# Fitting a nanobody to a bacterial ABM domain

A protein surface that mixes oily and charged side chains poses an awkward problem. A binder gains by covering the oily ones, but pays for every polar group it takes out of water without offering a new partner. Our target, a bacterial ABM domain-containing protein, has such a site: a helical stretch where leucine, methionine and valine sit among lysine, arginine and glutamine, with strands alongside.

Target sequence: MAIKVLIKRRIPEGFIDPRFSSLIQKLRLMAAVREGYISGETLKRVDQPREYLVISTWRNADAWNAWRTCPERNEIQDQIDAMLGTQTEYGVYEHP

Starting nanobody (VHH): EVQLVESGGGLVQPGRSLTLSCAASGFAVSEYGVGWYRQAPGKQRELVAAIHERLIVWIDSVRGRFTISRDNAKNSIYLQMNSLRPEDTALYYCARIDLDFDQMYFFNYWGQGTQVTVSS

Predicted starting complex, target first:
Amino acid sequence: MAIKVLIKRRIPEGFIDPRFSSLIQKLRLMAAVREGYISGETLKRVDQPREYLVISTWRNADAWNAWRTCPERNEIQDQIDAMLGTQTEYGVYEHP
Amino acid sequence: EVQLVESGGGLVQPGRSLTLSCAASGFAVSEYGVGWYRQAPGKQRELVAAIHERLIVWIDSVRGRFTISRDNAKNSIYLQMNSLRPEDTALYYCARIDLDFDQMYFFNYWGQGTQVTVSS
């Protein structure tokens, strides 16, 4: 049963780091070829334009957990969190 | 203006090889994520393989059979396809994969595609 994973990031005011774009691109490419990945989209919050939400769809929770715990993923994600000065927030959802 | 022109498709028997080529203009292939997508009849377009900087990714179904590469001097991207199977039959597209940092959108520039047909 497909699940949705909501991923929230906040970009600090005045943040400029060209490596951030490259790390995000790598992360999305790595996710896109994972077994069980279905799709993803990125949204910007209208009333807080520095807050971004990624909605990703995975075949099941096991596929997401395998990706979420992948060491290569976490090395990249840790660099992103350090650049932003905050931790990325995750929520895993299924249809009721 | 970004342009991507694929070539090298054709009709081949199972187990044979093909090399797809993509000539890029309007940008340097070294500066962006670039890759190959394919679309089989009645299916959605899917990523096959991509390069960004030193990262190379593949979908599992082509692992060990397909190799993506690029030649920065010729501004070209290649897909070497070995041990072709009927399931690899698709229209293959070369793509530049962009991220708009302010919008955090991914969007692709596409070529017109080159057909690969694998049948007996």

What follows is a ranked series of variants, each built on and compared with the best so far, which we call the working design. All structures and outcomes are computer predictions, and none has been confirmed by experiment.

Numbering runs sequentially along each chain, without an antibody scheme. Target residues are always labelled as such. All others belong to the nanobody, whose binding loops are CDR1, CDR2 and CDR3.

## 1. p.His52Ser/p.Asp102Ile/p.Met104Trp

In CDR2, His52 hydrogen-bonds to target Ser22 and Gln25 and rests against target Lys26. In CDR3, Asp102 makes a backbone hydrogen bond with target Tyr52, while Met104 lies against target Phe20, Thr42 and Tyr52.

With all three replaced, computed binding goes down, and the start remains the working design. No reliable bound arrangement emerges, and the loss cannot be assigned to any one edit.

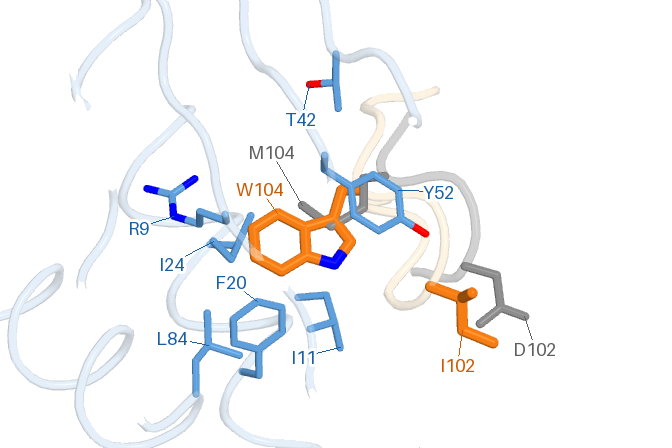
The p.Met104Trp and p.Asp102Ile edits near target Phe20, Thr42 and Tyr52, with old side chains gray, new ones orange and target residues blue. Each close-up shows one of several predicted models, with close polar atoms joined by dashes; only those that persist from model to model count as bonds in the text.

## 2. p.Tyr105Arg

Tyr105 in CDR3 only grazes target Thr42. Here its ring gives way to a flexible, positively charged side chain.

The result is expected to be a much stronger binder and becomes the working design. Arg105 has no consistent target partner at this stage, so its contacts do not explain the gain.

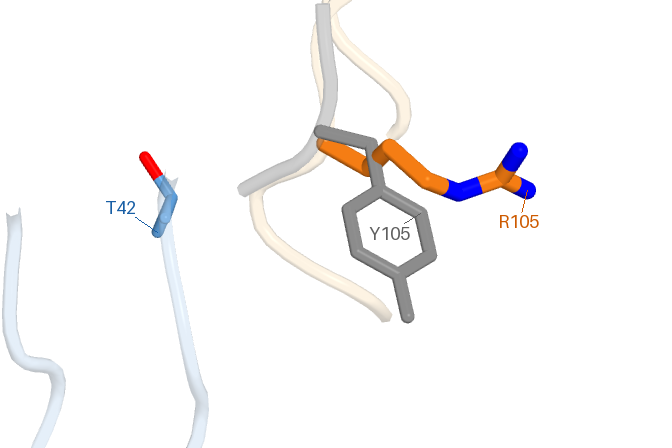
The p.Tyr105Arg edit beside target Thr42.

## 3. p.Trp58Tyr

Trp58 in CDR2, which brushes target Val33, is exchanged for a smaller aromatic residue.

Computed binding is about the same, and the edit is not kept. Tyrosine makes the same glancing contact. Elsewhere, Phe106 loses touch with target Gln25 at no evident cost.

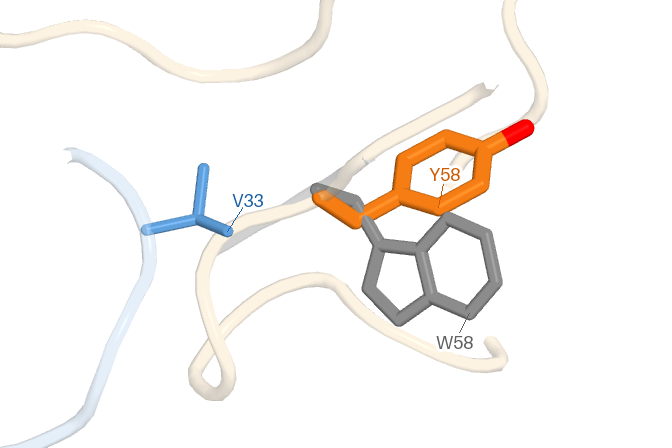
The p.Trp58Tyr edit next to target Val33.

## 4. p.Met104Phe

In the working design, Met104 nestles against target Phe20 and Tyr52. Phenylalanine keeps the position hydrophobic but makes it more rigid.

This design is expected to be a weaker binder. Phe104 finds no lasting contact, while Glu53 stops packing against target Lys26 and Phe106 against target Gln25. The ring may be unable to settle where flexible methionine does.

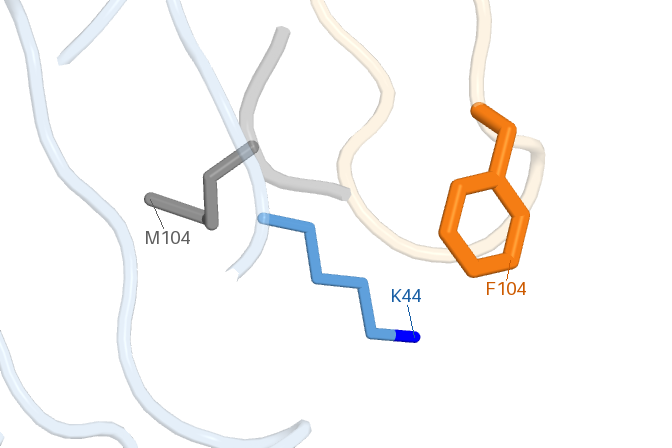
The p.Met104Phe edit near target Lys44, with the old binder overlaid on the new pose.

## 5. p.His52Leu

His52 now hydrogen-bonds to target Ser22 and leans on target Gln25 and Lys26. Leucine puts a branched hydrocarbon in place of its polar ring.

Computed binding goes up sharply, and Leu52 joins the working design. It gives up the hydrogen bond, keeps the packing and also reaches target Leu29. A well-fitted nonpolar contact is probably worth more here than a hydrogen bond that water could equally supply.

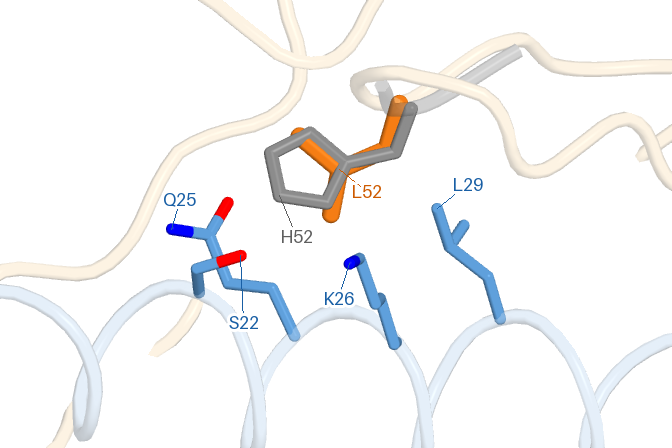
The p.His52Leu edit among target Ser22, Gln25, Lys26 and Leu29.

## 6. p.Trp58Tyr

The tyrosine swap returns, this time with Leu52 in place. Trp58 still only skims target Val33.

Again computed binding holds steady, and tryptophan stays. Tyr58 touches the same valine just as lightly, suggesting that neither ring contributes much.

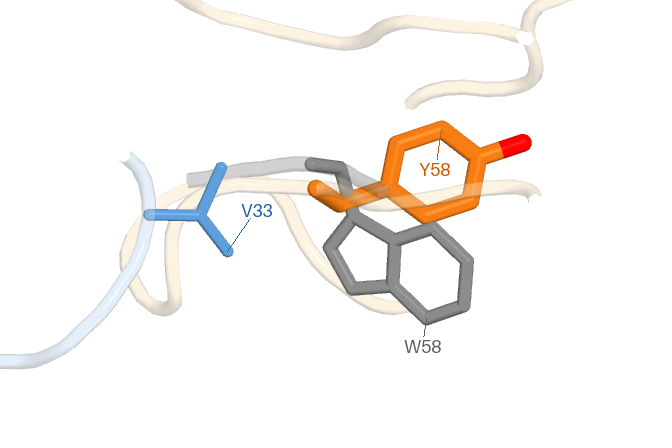
Target Val33 and the p.Trp58Tyr edit.

## 7. p.Leu55Tyr

Leu55 in CDR2 sits against target Lys26 and Met30. Tyrosine adds length, a flat ring and a hydroxyl group.

The design is expected to be a much weaker binder. Its placement on the target is too uncertain to read new contacts from. One possibility is that this spot on the helix cannot accommodate a larger, more polar group.

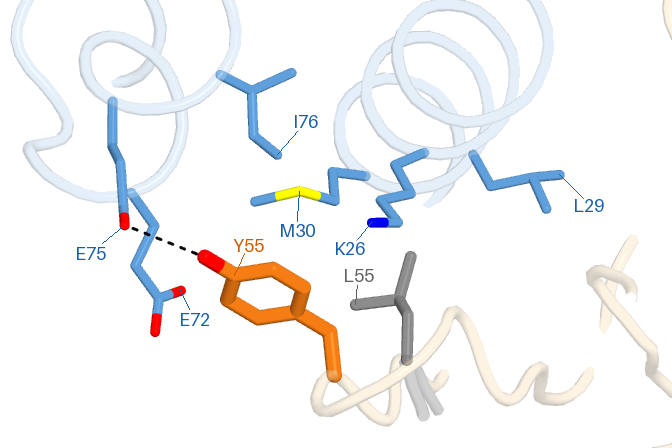
The p.Leu55Tyr edit with target Lys26, Leu29, Met30 and nearby residues.

## 8. p.Phe106Pro

Phe106 in CDR3 spreads across target Ile24, Gln25 and Arg28. Proline is smaller and restricts the backbone.

Computed binding goes down. Pro106 retains only target Arg28. Met104 gains a backbone hydrogen bond to that arginine and Arg105 settles against target Thr42, but these apparently cannot make up for the broad aromatic surface.

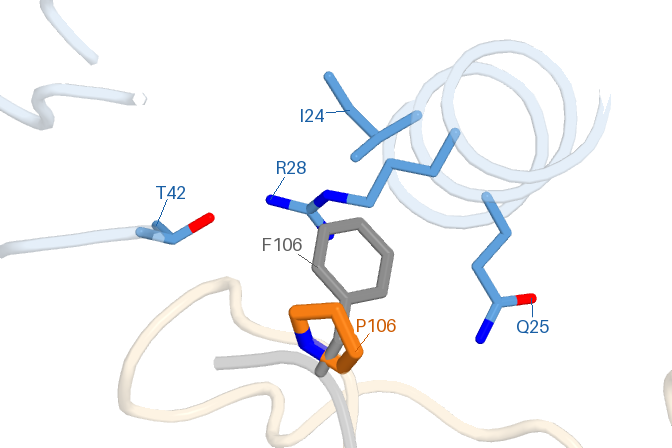
The p.Phe106Pro edit near target Ile24, Gln25, Arg28 and Thr42.

## 9. p.Ile59Val

Ile59, at the end of CDR2, rests on target Val33. Valine shortens it by one carbon.

There is no real change in computed binding, so isoleucine remains. Val59 reaches the same partner, which suggests the extra carbon is dispensable.

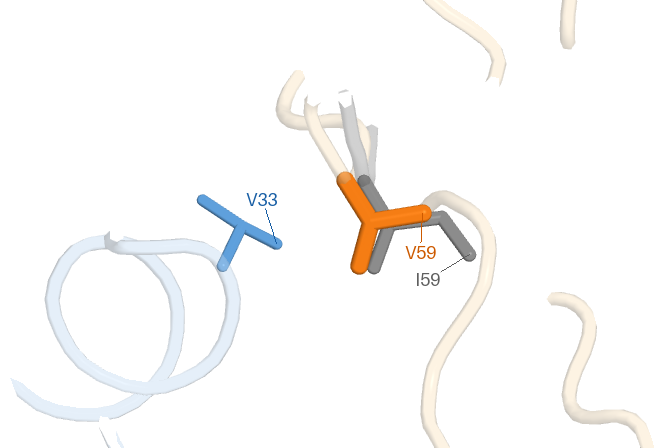
The p.Ile59Val edit beside target Val33.

## 10. p.Leu52Ile

Leu52 contacts target Gln25, Lys26 and Leu29. Isoleucine has the same atoms but branches closer to the backbone.

This isomer is expected to be a weaker binder. Ile52 touches the same residues, so the contacts offer no explanation. The position of the branch may alter the closeness of the fit or the shape of the loop.

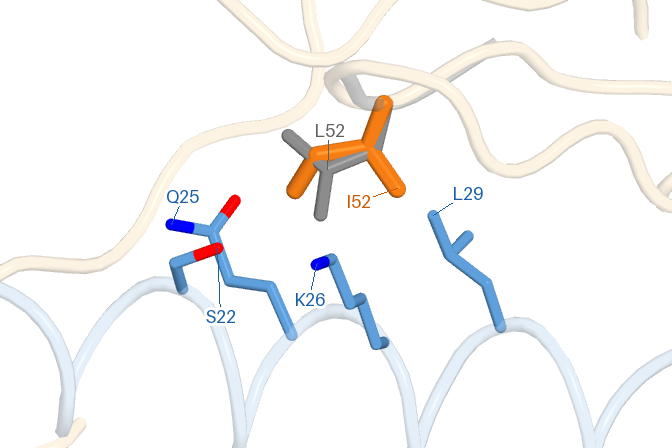
The p.Leu52Ile edit among target Ser22, Gln25, Lys26 and Leu29.

## 11. p.Trp58Val

Trp58, with its faint touch on target Val33, now gives way to a small aliphatic residue.

Computed binding stays level, and the working design is unchanged. Val58 grazes the target much as both rings do, so size and aromatic character seem to matter little here.

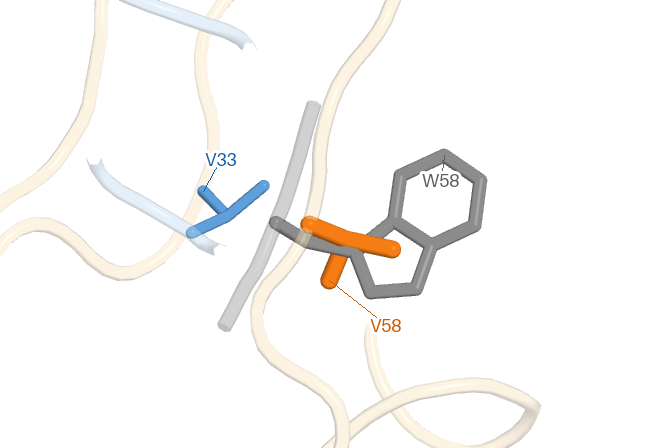
The p.Trp58Val edit next to target Val33.

## 12. p.Phe106Asn

A small polar amide replaces the Phe106 ring that covers target Ile24, Gln25 and Arg28.

A weaker binder is expected. Asn106 only brushes target Gln25 and Arg28, although Met104 picks up backbone hydrogen bonds to target Arg28 and Thr42. As with proline, lost packing seems to outweigh gains nearby.

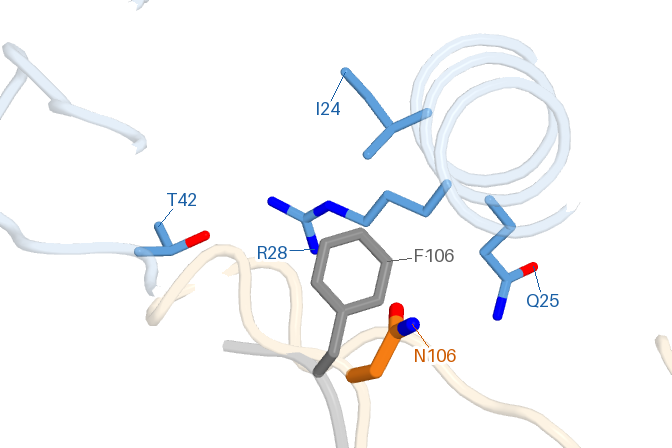
The p.Phe106Asn edit with target Ile24, Gln25, Arg28 and Thr42.

## 13. p.Phe106Asp

Besides target Ile24 and Gln25, Phe106 touches the target's positively charged Arg28. Aspartate puts a negative charge at this position.

Computed binding goes down, and phenylalanine stays. Asp106 does contact the arginine and forms a salt bridge with it, but loses the other partners. A charge pair competing with water probably returns less than burying a large ring.

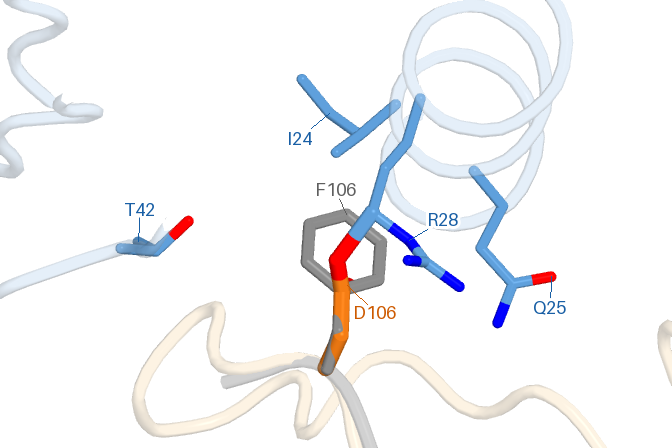
Target Ile24, Gln25, Arg28 and Thr42 around the p.Phe106Asp edit.

## 14. p.Gly33Ala/p.Arg54Asp/p.Met104Pro

Neither Gly33 in CDR1 nor Arg54 in CDR2 has a regular target partner. Met104 lies on a hydrophobic patch formed by target Ile11, Phe20, Ile24 and Tyr52.

Computed binding goes up, and all three edits enter the working design. Ala33 lightly touches target Leu29, Asp54 forms a salt bridge with target Lys26, and the backbone of Pro104 hydrogen-bonds to that of target Thr42.

The nanobody also shifts. Leu99 and Asp100 gain backbone hydrogen bonds to target Arg28, and Leu99 trades target Ser21 for target Leu29. Ile97 leaves that leucine, and Phe106 leaves target Ile24. Better charge matching, a snugger fit or a stiffer loop could each help, but no design separates them.

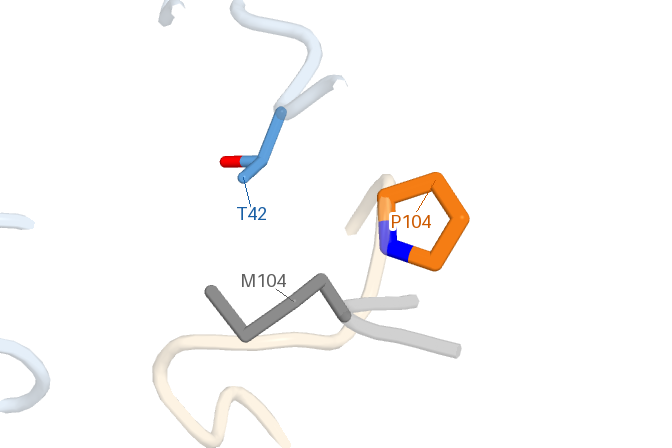
The p.Met104Pro edit near target Thr42, with the old binder overlaid on the new pose.

## 15. p.Leu55Glu

Leu55 now lies across target Lys26, Leu29 and Met30. Glutamate brings a negative charge to this mixed neighbourhood.

The design is expected to be a weaker binder. Glu55 still rests on the lysine and methionine, but loses target Leu29 and forms no salt bridge. Together with the tyrosine result, this suggests a preference for compact, nonpolar side chains.

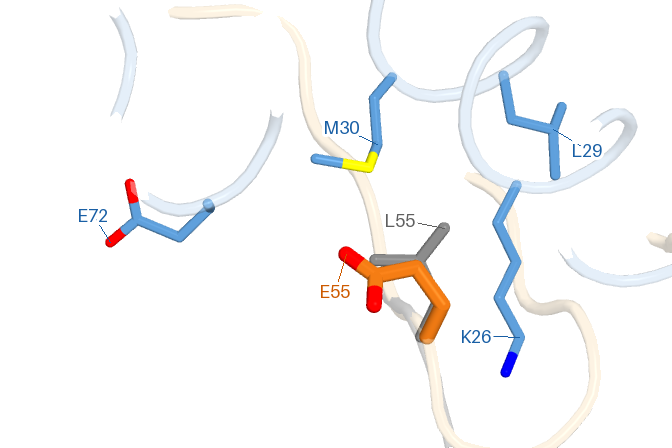
The p.Leu55Glu edit with target Lys26, Leu29, Met30 and Glu72.

## 16. p.Val57Ser/p.Gln103Tyr/p.Pro104Asn

Val57 in CDR2 covers target Leu29, Met30 and Val33. In CDR3, Gln103 and Pro104 make backbone hydrogen bonds to target Arg28 and Thr42, respectively.

Computed binding goes down steeply. Those backbone bonds survive, but Ser57 reaches only target Val33. Lost hydrophobic packing is a plausible cause, though the CDR3 edits may also contribute, for instance by loosening the loop.

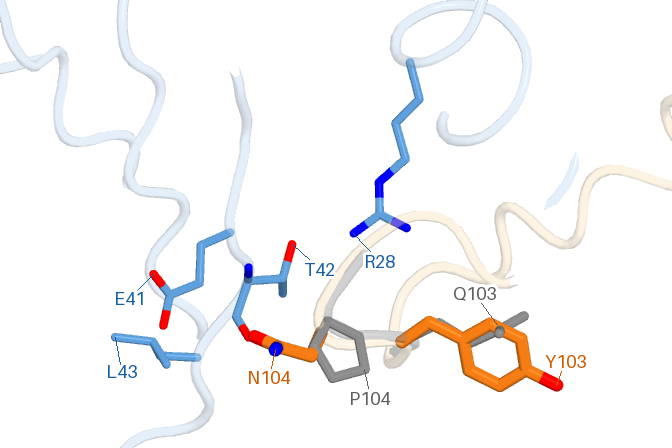
The p.Pro104Asn and p.Gln103Tyr edits near target Arg28, Glu41, Thr42 and Leu43.

## 17. p.Phe101Trp

Phe101 in CDR3 now occupies the patch Met104 once covered: target Ile11, Phe20, Ile24 and Tyr52. Tryptophan enlarges the ring system.

Computed binding is essentially unchanged, and Phe101 is retained. Trp101 keeps these partners and adds target Ser21. The patch seems to have room for a larger aromatic without rewarding it.

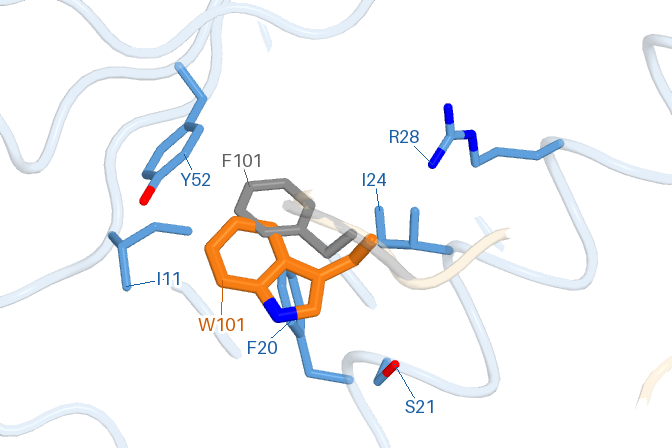
The p.Phe101Trp edit among target Ile11, Phe20, Ser21, Ile24 and Tyr52.

## 18. p.Phe101Gln

On the same hydrophobic patch, Phe101 is replaced by polar glutamine.

The variant is expected to be a weaker binder. Gln101 has no stable hold on the target, Leu52 slips off target Leu29, and Gln103 loses its bond to target Arg28. Asp60 moves away from the like-charged target Glu35, evidently without compensating. An aromatic anchor here may steady the wider interface.

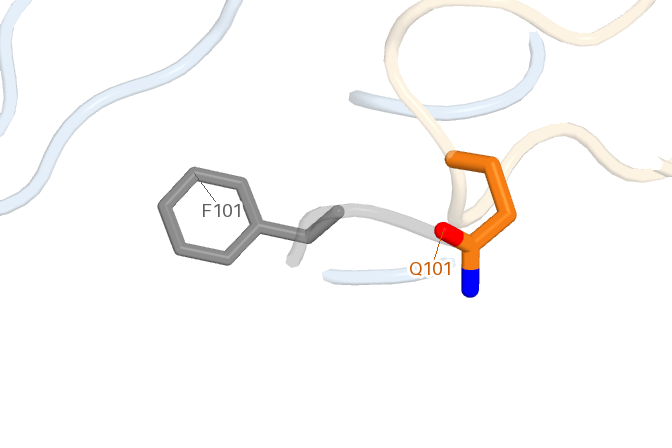
The p.Phe101Gln edit, with the old binder overlaid on the new pose and no target residue near enough to draw.

## 19. p.Ala33Leu

Ala33 in CDR1 just reaches target Leu29. Leucine extends the side chain by three carbons.

Computed binding goes down a long way. Leu33 packs against that target leucine, but Leu52 loses it and Ile59 comes off target Val33. The added bulk probably crowds CDR2 away from the helix.

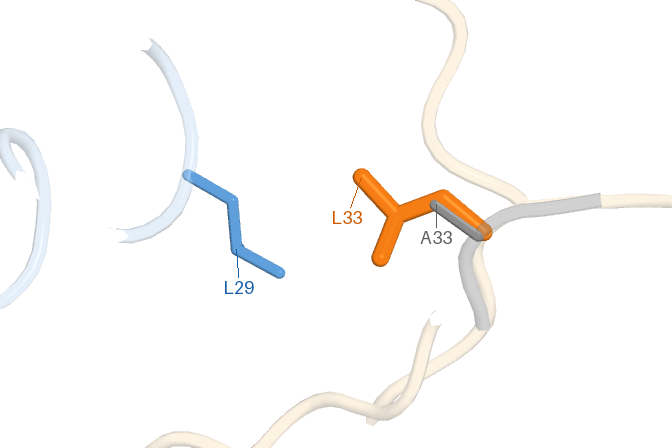
The p.Ala33Leu edit beside target Leu29.

## The best design

Design 14 ranks highest and is expected to be a much stronger binder than the start, with a confidently predicted interface. It carries p.Gly33Ala/p.His52Leu/p.Arg54Asp/p.Met104Pro/p.Tyr105Arg.

Its sequence: EVQLVESGGGLVQPGRSLTLSCAASGFAVSEYAVGWYRQAPGKQRELVAAILEDLIVWIDSVRGRFTISRDNAKNSIYLQMNSLRPEDTALYYCARIDLDFDQPRFFNYWGQGTQVTVSS

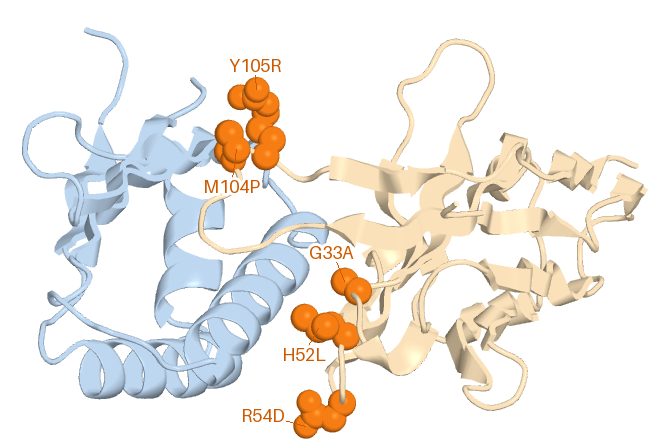
The whole final complex, with the target pale blue, the nanobody pale orange and side chains that differ from the start as orange spheres.

## What this target wants from a binder

The predictions favor a closely fitted hydrophobic cover over target Leu29, Met30 and Val33. Leu52, Leu55 and Val57 supply much of it, flanked by Leu47, Ala50 and Ile59. Leucine is the best residue tried at both 52 and 55, while the case for Val57 rests on a combined edit. Position 59 accepts valine, and 58 tolerates both replacements tried.

In CDR3, they favor aromatic rings: phenylalanine or tryptophan at 101 for the patch around target Phe20, and phenylalanine at 106, which ends up against target Arg28, Leu29 and Ala32. Backbone hydrogen bonds tie this loop to target Arg28 and Thr42.

Complementary charges complete the modelled interface. Glu53 and Asp54 pair with target Lys26, and Arg105 with target Glu41, although the arginine's computed benefit appears before that salt bridge does. Ala33, Asp54 and Pro104 are supported as improvements only as a group.

The predictions argue against bulk at 33, tyrosine or glutamate at 55, phenylalanine at 104, and swapping the rings at 101 or 106 for smaller or polar groups. On this surface, a new contact tends not to pay when it comes at the cost of good packing.